Mutations in a minibinder against a Bacillota ATP-binding cassette protein

The target is an ATP-binding cassette domain-containing protein from Bacillota.

Target sequence: MDFPENIGFIIENPGFLPHYSGFKNLKYLASIRGTITDDDIRRCIRTVGLDQDDKKSVKNYSLGMKQRLGLAQAMMENPDILILDEPMNALDSIGVSDIREILLDLKGQGKLVILASHIHEDIEILCDEVMKIEAGKVSRM

Starting binder sequence: DEELRRRYREVAERYRRVRRAFEAAGRRGSRELFAEMVEVFLEALALLFPRFYDMEYGFVTAPEAYARFIAELEEAVEWLLEEAERRMRQ

A model of the two together, with the target as the first chain:
Amino acid sequence: MDFPENIGFIIENPGFLPHYSGFKNLKYLASIRGTITDDDIRRCIRTVGLDQDDKKSVKNYSLGMKQRLGLAQAMMENPDILILDEPMNALDSIGVSDIREILLDLKGQGKLVILASHIHEDIEILCDEVMKIEAGKVSRM
Amino acid sequence: DEELRRRYREVAERYRRVRRAFEAAGRRGSRELFAEMVEVFLEALALLFPRFYDMEYGFVTAPEAYARFIAELEEAVEWLLEEAERRMRQ
């Protein structure tokens, strides 16, 4: 099944292989298309504030580290559209600031970023428009 | 199940309306058409991923690319609806 290649996803609980490092997880996923290099992957890991050389298995990552790895996964193949499910969840104020900076940079690159959150304030601060889904139906706020 | 089939039909019908409006506009983008296509996309996504069923969303983009994003979301919605239909047949 070929979901459109131009869309990158973050899901709150990414299905990373727990015994692989962050780099190895991303390289596994990137090998499906084969469009980016190991250096591209490492740069993306660094961009989200993780150590590009960390050999630690993802099973030992904090929730915040897993969130940052998920953002790297969503960004690494340079999609036009990113759908980010609770990207600031489990981050401290410094981590939230880092993610906001990344999202603003993506906007500046001409990308579409769709944010999902249970925290209204996060959406209002970052987004041009706010919508609500209730029982599967969208309404504007 | 019967609830999923009803939701599928509602989303598919909304998608067709938005797509017809996009075609009627000569496939030019507007803020309203873009917002409507994002809404349809999110409703389609919720068919496959129940975690999106009751959430708040926002979007951030530069407006000069509305027509391109509407077209890209068309492809995504069509894939999501096709996948939802496939799951219902099984």

All structures and binding effects described here are predicted by computation, and none has been measured.

Q: Does the binder's Phe34Trp variant lose affinity for the target?

A: No, predicted affinity is preserved. In the binder's second helix, Phe34 rests against target Leu112, whereas the bulkier tryptophan finds no lasting partner. Binder Tyr66 picks up Leu112, which may make up for the loss. The baseline, meaning the best design so far and the one each trial is built on, remains the starting sequence.

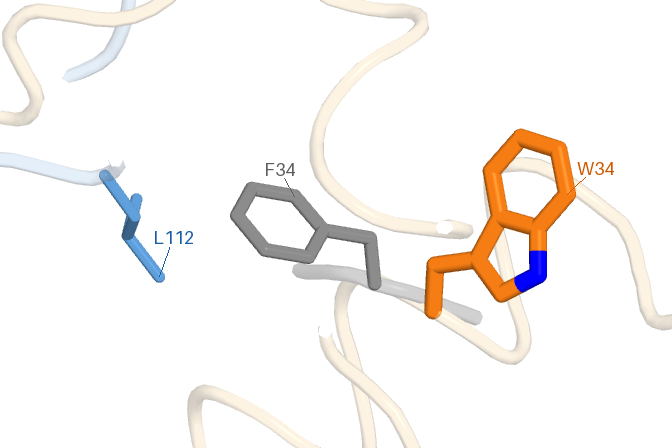
Phe34Trp beside target Leu112, with the old side chain in gray, the new one in orange and the target in blue. Each close-up shows one of several predicted models, with close polar atoms joined by dashes; the description keeps to bonds found in a majority of the models.

Q: Does Arg51Asn/Ala76Phe impair binding to the target?

A: No, modelled binding is left intact. The binder's loop residue Arg51 forms salt bridges with target Glu12 and Asp85, which neutral asparagine gives up. In the third helix, Ala76 only grazes target Pro4 and Ile7, while phenylalanine packs against both and reaches Ile81. A loss and a gain may cancel, or neither may matter much. Neither mutation is kept.

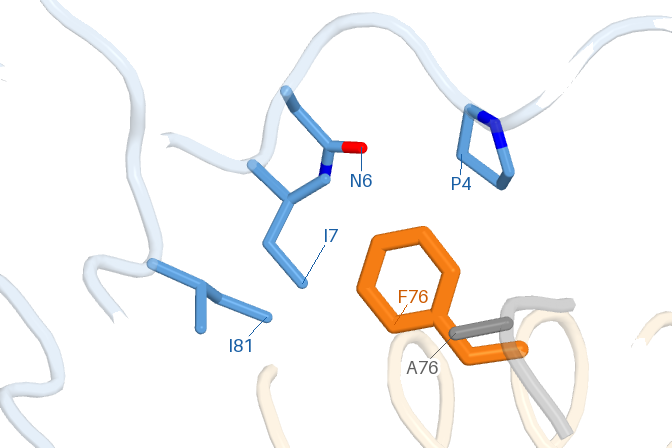
Ala76Phe with target Pro4, Asn6, Ile7 and Ile81.

Q: Suppose Ala76Ile is swapped in alone. Would that be an upgrade for binding?

A: No, the prediction is more of a wash. Isoleucine sits more firmly against target Pro4 than alanine does, but elsewhere binder Phe52 and Met55 lose some packing. Extra hydrophobic bulk at this position seems to offer little by itself, and Ala76 stays.

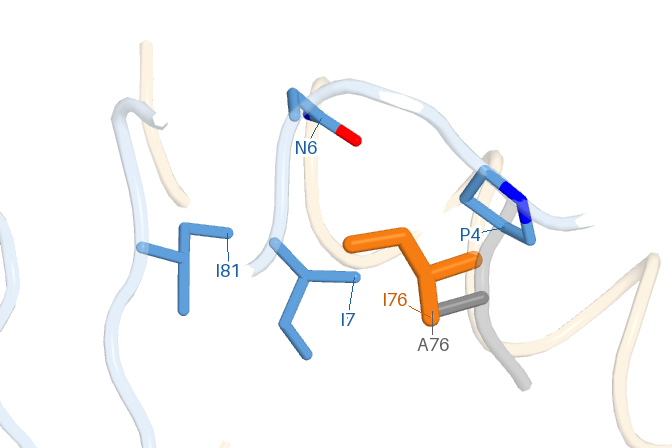
Ala76Ile with target Pro4, Asn6, Ile7 and Ile81.

Q: Is the Phe59Tyr variant worth pursuing for binding?

A: Yes, it is predicted to bind better. On the binder's strand, either ring lies against target Leu112, Ile114, Glu129 and Met131, while the backbone hydrogen-bonds to target Asp128 and Glu129. Nearby, binder Leu42 replaces Glu39 as a partner of target Met131. The added hydroxyl makes no evident new bond, so the contacts do not readily explain the gain. Tyr59 joins the baseline.

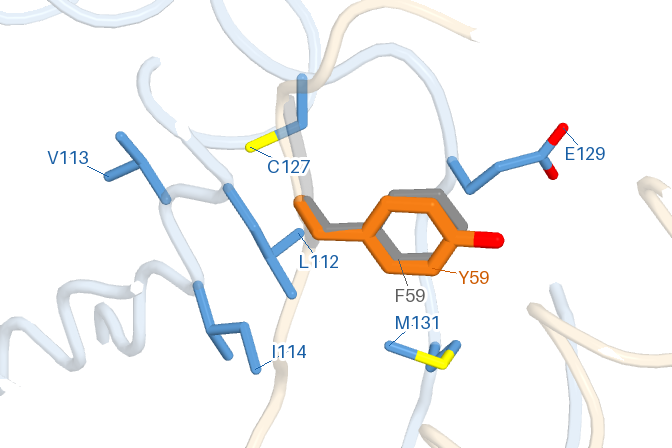
Phe59Tyr among target Leu112, Ile114, Glu129 and Met131.

Q: Is the Tyr59Ile variant a stronger binder than the baseline?

A: No, the two are computed to be about equivalent. Isoleucine loses target Leu112 but retains Ile114, Glu129, Met131 and the backbone hydrogen bonds. Branched hydrophobic residues generally suit strands, and the result suggests that neither a ring nor a hydroxyl is essential here. The baseline keeps Tyr59.

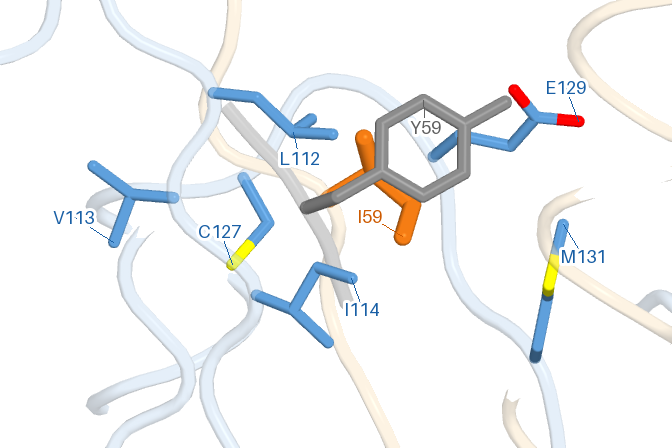
Tyr59Ile among target Leu112, Ile114, Glu129 and Met131.

Q: Which tag fits the Glu32Tyr variant: better, worse or tie?

A: A predicted tie. In the baseline, Glu32 of the binder's second helix only brushes target Arg140, and tyrosine does the same. Removing a negative charge near an arginine could be costly, but this pairing is probably too loose to matter. Glu32 is retained.

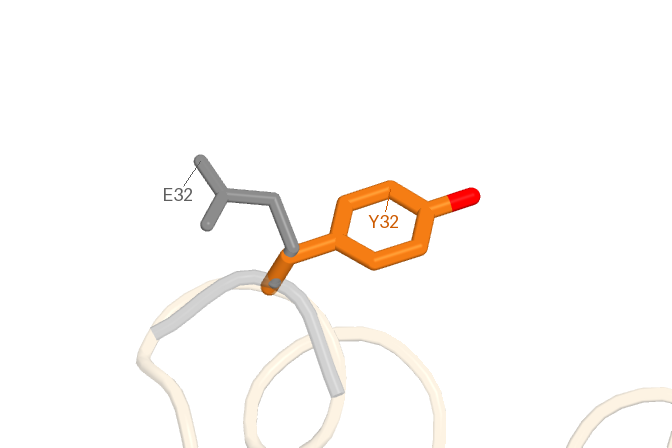
Glu32Tyr, with no target residue near enough to be drawn.

Q: Does the Glu32Gln/Ala76Met variant lose affinity for the target?

A: No, affinity is expected to hold. Glutamine, like glutamate, stays at the fringe of target Arg140. The flexible methionine settles onto target Pro4 and Ile7, which alanine hardly reaches, while hydrogen bonds from binder Thr61 to target Asp128 and from binder Trp79 to target Met1 disappear. Once again, more packing at binder position 76 comes with no net benefit, and the pair is set aside.

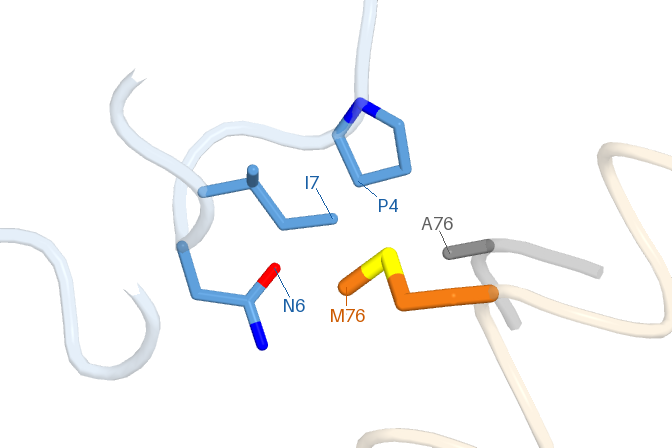
Ala76Met with target Pro4, Asn6 and Ile7.

Q: Does Leu42Tyr impair binding to the target?

A: Yes, predicted binding is impaired. Leu42, in the binder's second helix, leans on target Met131. Tyrosine reaches target Ile114 and Ile133 instead, and its neighbors lose their hold: binder Val38 leaves target Met131, and binder Phe41 leaves target Ile114. The large, polar-tipped ring probably crowds a hydrophobic patch that leucine already fits. Leu42 stays.

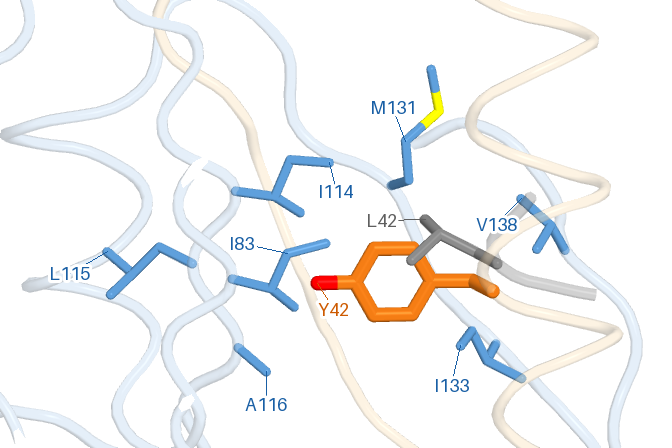
Leu42Tyr with target Ile114, Met131, Ile133 and Val138.

Q: Suppose Tyr57Val is swapped in. Would that be an upgrade for binding?

A: Yes, a computed upgrade. At this strand position, valine preserves tyrosine's packing against target Ala116 and Ile133 and its backbone hydrogen bonding to Met131. Binder Arg51 also regains packing against target Asp85. Since the position's own partners are unchanged, the reason is uncertain, but a compact side chain that favors strand geometry may fit this nonpolar spot more easily. Val57 is carried forward alongside Tyr59.

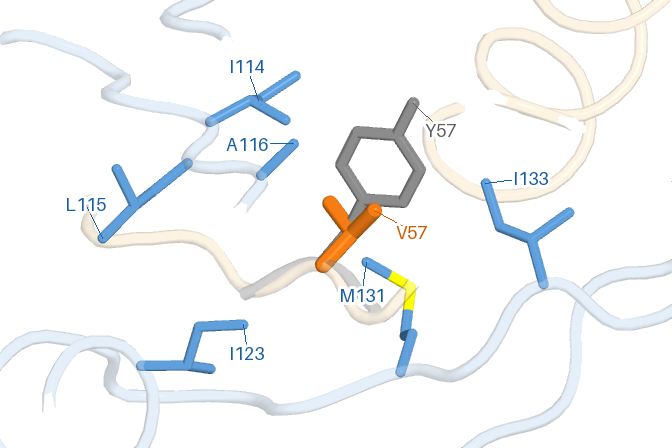
Tyr57Val with target Ala116, Met131 and Ile133.

Q: Is the Asp1Ser variant worth pursuing for binding?

A: Not for binding, which is essentially unchanged in the prediction. Neither aspartate nor serine at the binder's N-terminus holds a contact with the target, so the charge removed presumably contributes little. Binder Leu45 slips off target Phe9 without apparent cost. Asp1 remains.

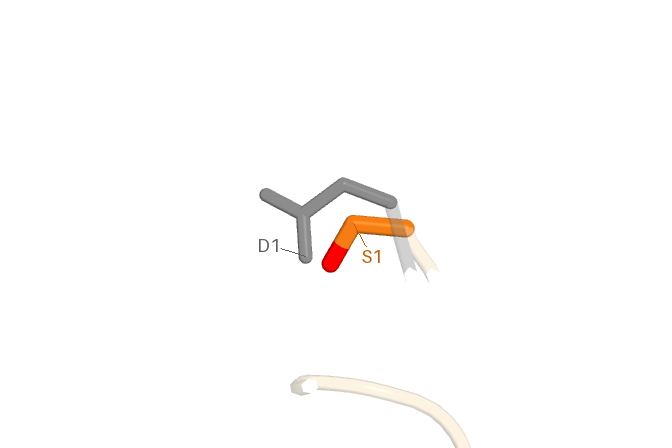
Asp1Ser, with no target residue close enough to appear.

Q: Is the Glu75Asp variant a stronger binder than the baseline?

A: No, it is modelled as equivalent. Glu75, in the binder's third helix, just skims target Pro4, as does the shorter aspartate. The mutation conserves the charge at a marginal contact, which likely explains why so little happens. It is not adopted.

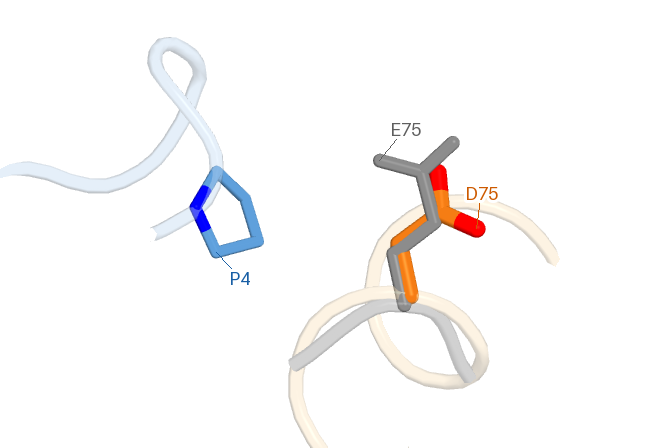
Glu75Asp near target Pro4.

Q: Should the Tyr53Ile variant be tagged better, worse or tie?

A: Tie, by prediction. Tyr53 lies in the loop leading into the binder's strand, where it packs against target Ala135 and Gly136 and hydrogen-bonds to both, backbone to backbone. Isoleucine gives up the Gly136 packing but keeps those bonds, suggesting that the main chain does most of the work here. The baseline stands.

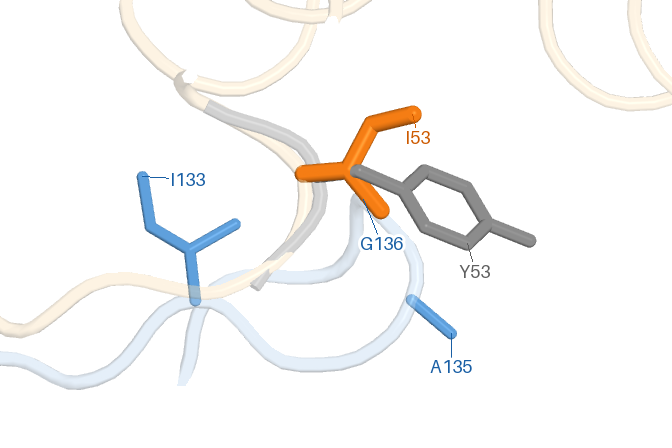
Tyr53Ile with target Ile133, Ala135 and Gly136.

Q: Does the Phe49Ile variant lose affinity for the target?

A: No, computed affinity is preserved. The binder's loop residue Phe49 rests on target Ile11, which the shorter isoleucine scarcely reaches. Other contacts shift in both directions: binder Phe41 gains target Ile7, for example, while binder Val57 loses target Ile133. The ring appears dispensable, but replacing it brings no advantage, so Phe49 stays.

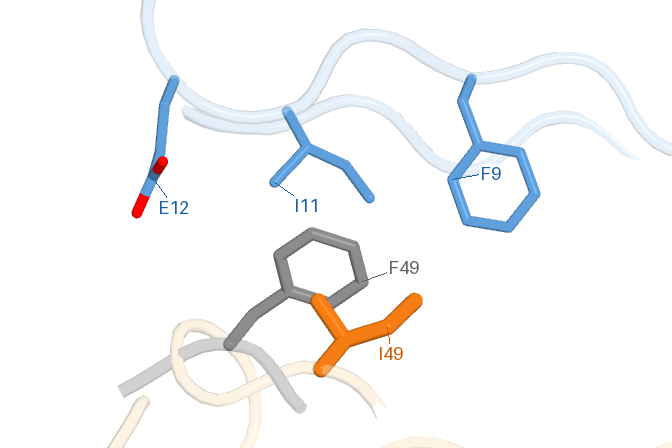
Phe49Ile with target Phe9, Ile11 and Glu12.

Q: Does Phe34Leu/Phe49Ser impair binding to the target?

A: No, binding is predicted to remain intact. Leucine in the second helix keeps only a faint version of phenylalanine's contact with target Leu112, and serine in the loop lets go of target Ile11. New contacts elsewhere, including a hydrogen bond from binder Arg14 to the backbone of target Val138, may compensate. The result agrees with the earlier tolerance at both positions, and neither mutation is kept.

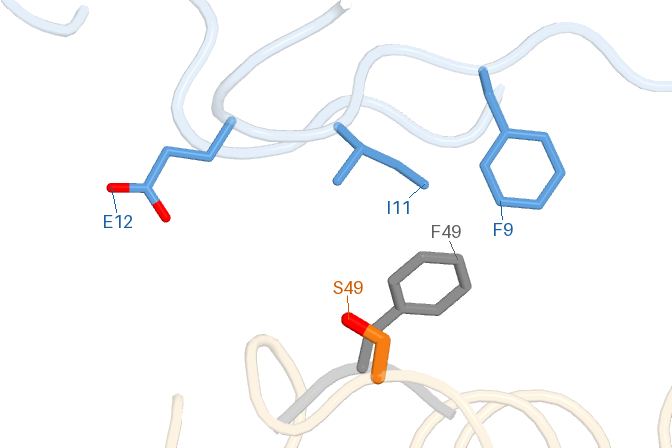
Phe49Ser with target Phe9, Ile11 and Glu12.

Q: Suppose Pro63Ser/Glu72Ile is swapped in. Would that be an upgrade for binding?

A: Yes, a large predicted upgrade. Glu72, in the binder's third helix, lies against target Asp80 and Ile81, bringing like charges together. Isoleucine removes that likely repulsion, keeps both contacts and extends to target Asn6 and Ile7.

In the loop after the binder's strand, Pro63 has no stable partner, whereas serine meets target Gly110. Binder Thr61 also gains a hydrogen bond to the backbone of target Lys111, and binder Ala62 reaches target Lys107, perhaps because the loop can settle closer without proline's rigid ring. Neither mutation is tested alone, so the credit cannot be divided. Both enter the baseline.

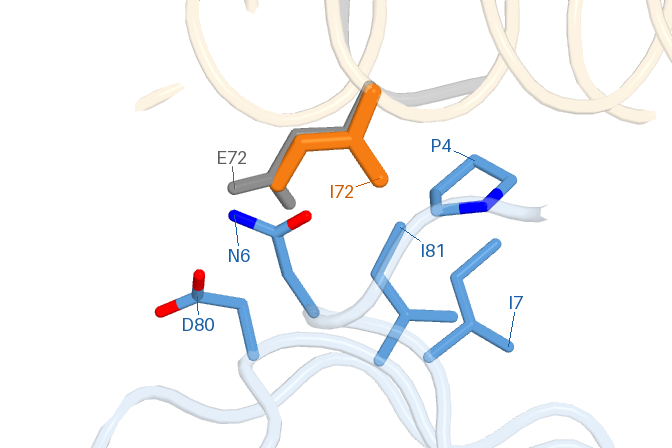
Glu72Ile with target Asn6, Ile7, Asp80 and Ile81.

Q: Is the Val57Arg variant worth pursuing for binding?

A: No, it is expected to bind far worse. Arginine still touches target Ala116 and Ile133 and keeps the backbone link to Met131, but its strand neighbor, binder Glu56, loses backbone hydrogen bonding to target Ser117. A long, charged side chain in this largely nonpolar site probably pays for shedding water and disturbs the strand pairing. That would fit the earlier preference for small, nonpolar valine over tyrosine. Val57 stays.

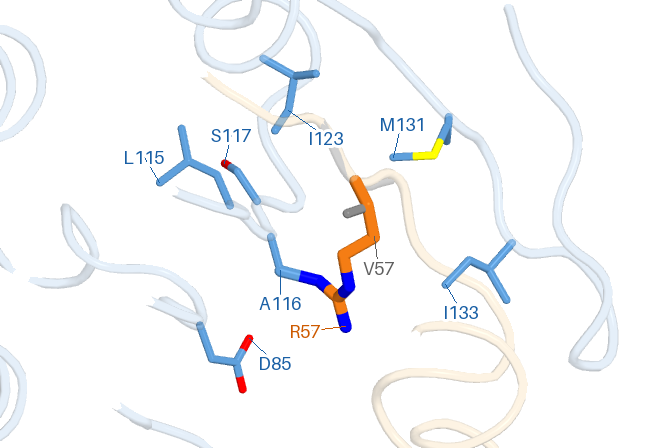
Val57Arg with target Ala116, Ser117, Met131 and Ile133.

Q: Is the Tyr53Phe/Trp79Arg variant a stronger binder than the baseline?

A: No, predicted binding is equivalent. Phenylalanine keeps the loop's contacts with target Ala135 and Gly136 without the hydroxyl. In the binder's third helix, Trp79 packs against target Asp2 and Phe3 and hydrogen-bonds to the Met1 backbone. Arginine instead forms a salt bridge with target Asp2, bonds to the Asp2 and Phe3 backbones, and lies along Phe3 and Pro4. This looks like an even exchange at the target's N-terminus, and the pair is not adopted.

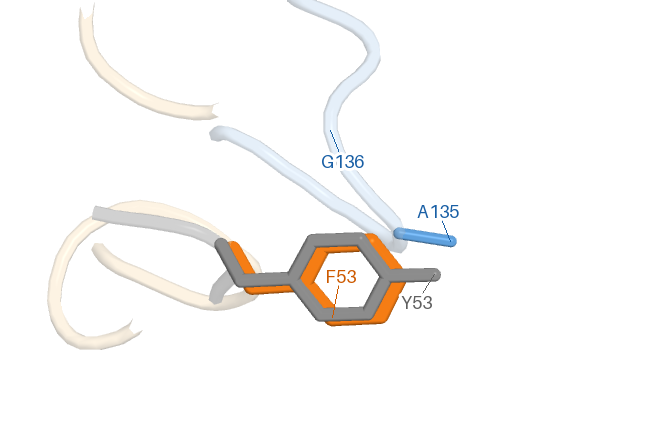
Tyr53Phe with target Ala135 and Gly136.

The best design overall carries Tyr57Val/Phe59Tyr/Pro63Ser/Glu72Ile. It is predicted to bind far better than the starting binder, and its interface is modelled with confidence.

Final binder sequence: DEELRRRYREVAERYRRVRRAFEAAGRRGSRELFAEMVEVFLEALALLFPRFYDMEVGYVTASEAYARFIAILEEAVEWLLEEAERRMRQ

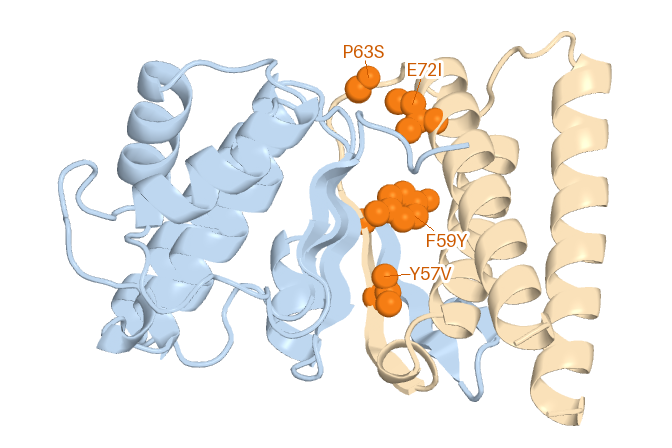
The final complex, with the target in pale blue, the binder in pale orange and the side chains that differ from the start as orange spheres.

The predictions favor a binder whose strand, residues 54 to 60, pairs its backbone with target Val113, Leu115 and Ser117 on one side and Asp128, Glu129, Met131 and Ile133 on the other. On that strand, position 57 does best with compact, hydrophobic valine, and position 59 with tyrosine, although isoleucine does about as well. Binder Val38, Phe41 and Leu42 cover the adjoining nonpolar surface around target Ile114 and Met131, with leucine preferred to tyrosine at 42. Serine at binder position 63 and isoleucine at 72 are strongly favored as a pair.

The predictions argue against arginine at binder position 57, against bulky, polar-tipped rings at 42 and 57, and probably against a negative charge facing target Asp80. Binder positions 1, 32, 34, 49, 53, 75 and 76 tolerate the replacements tried, as do 51 and 79 within paired mutations. Extra contacts at these tolerant sites bring no computed gain, so the priority appears to be a comfortable fit along the strand and in the helix surfaces that flank it.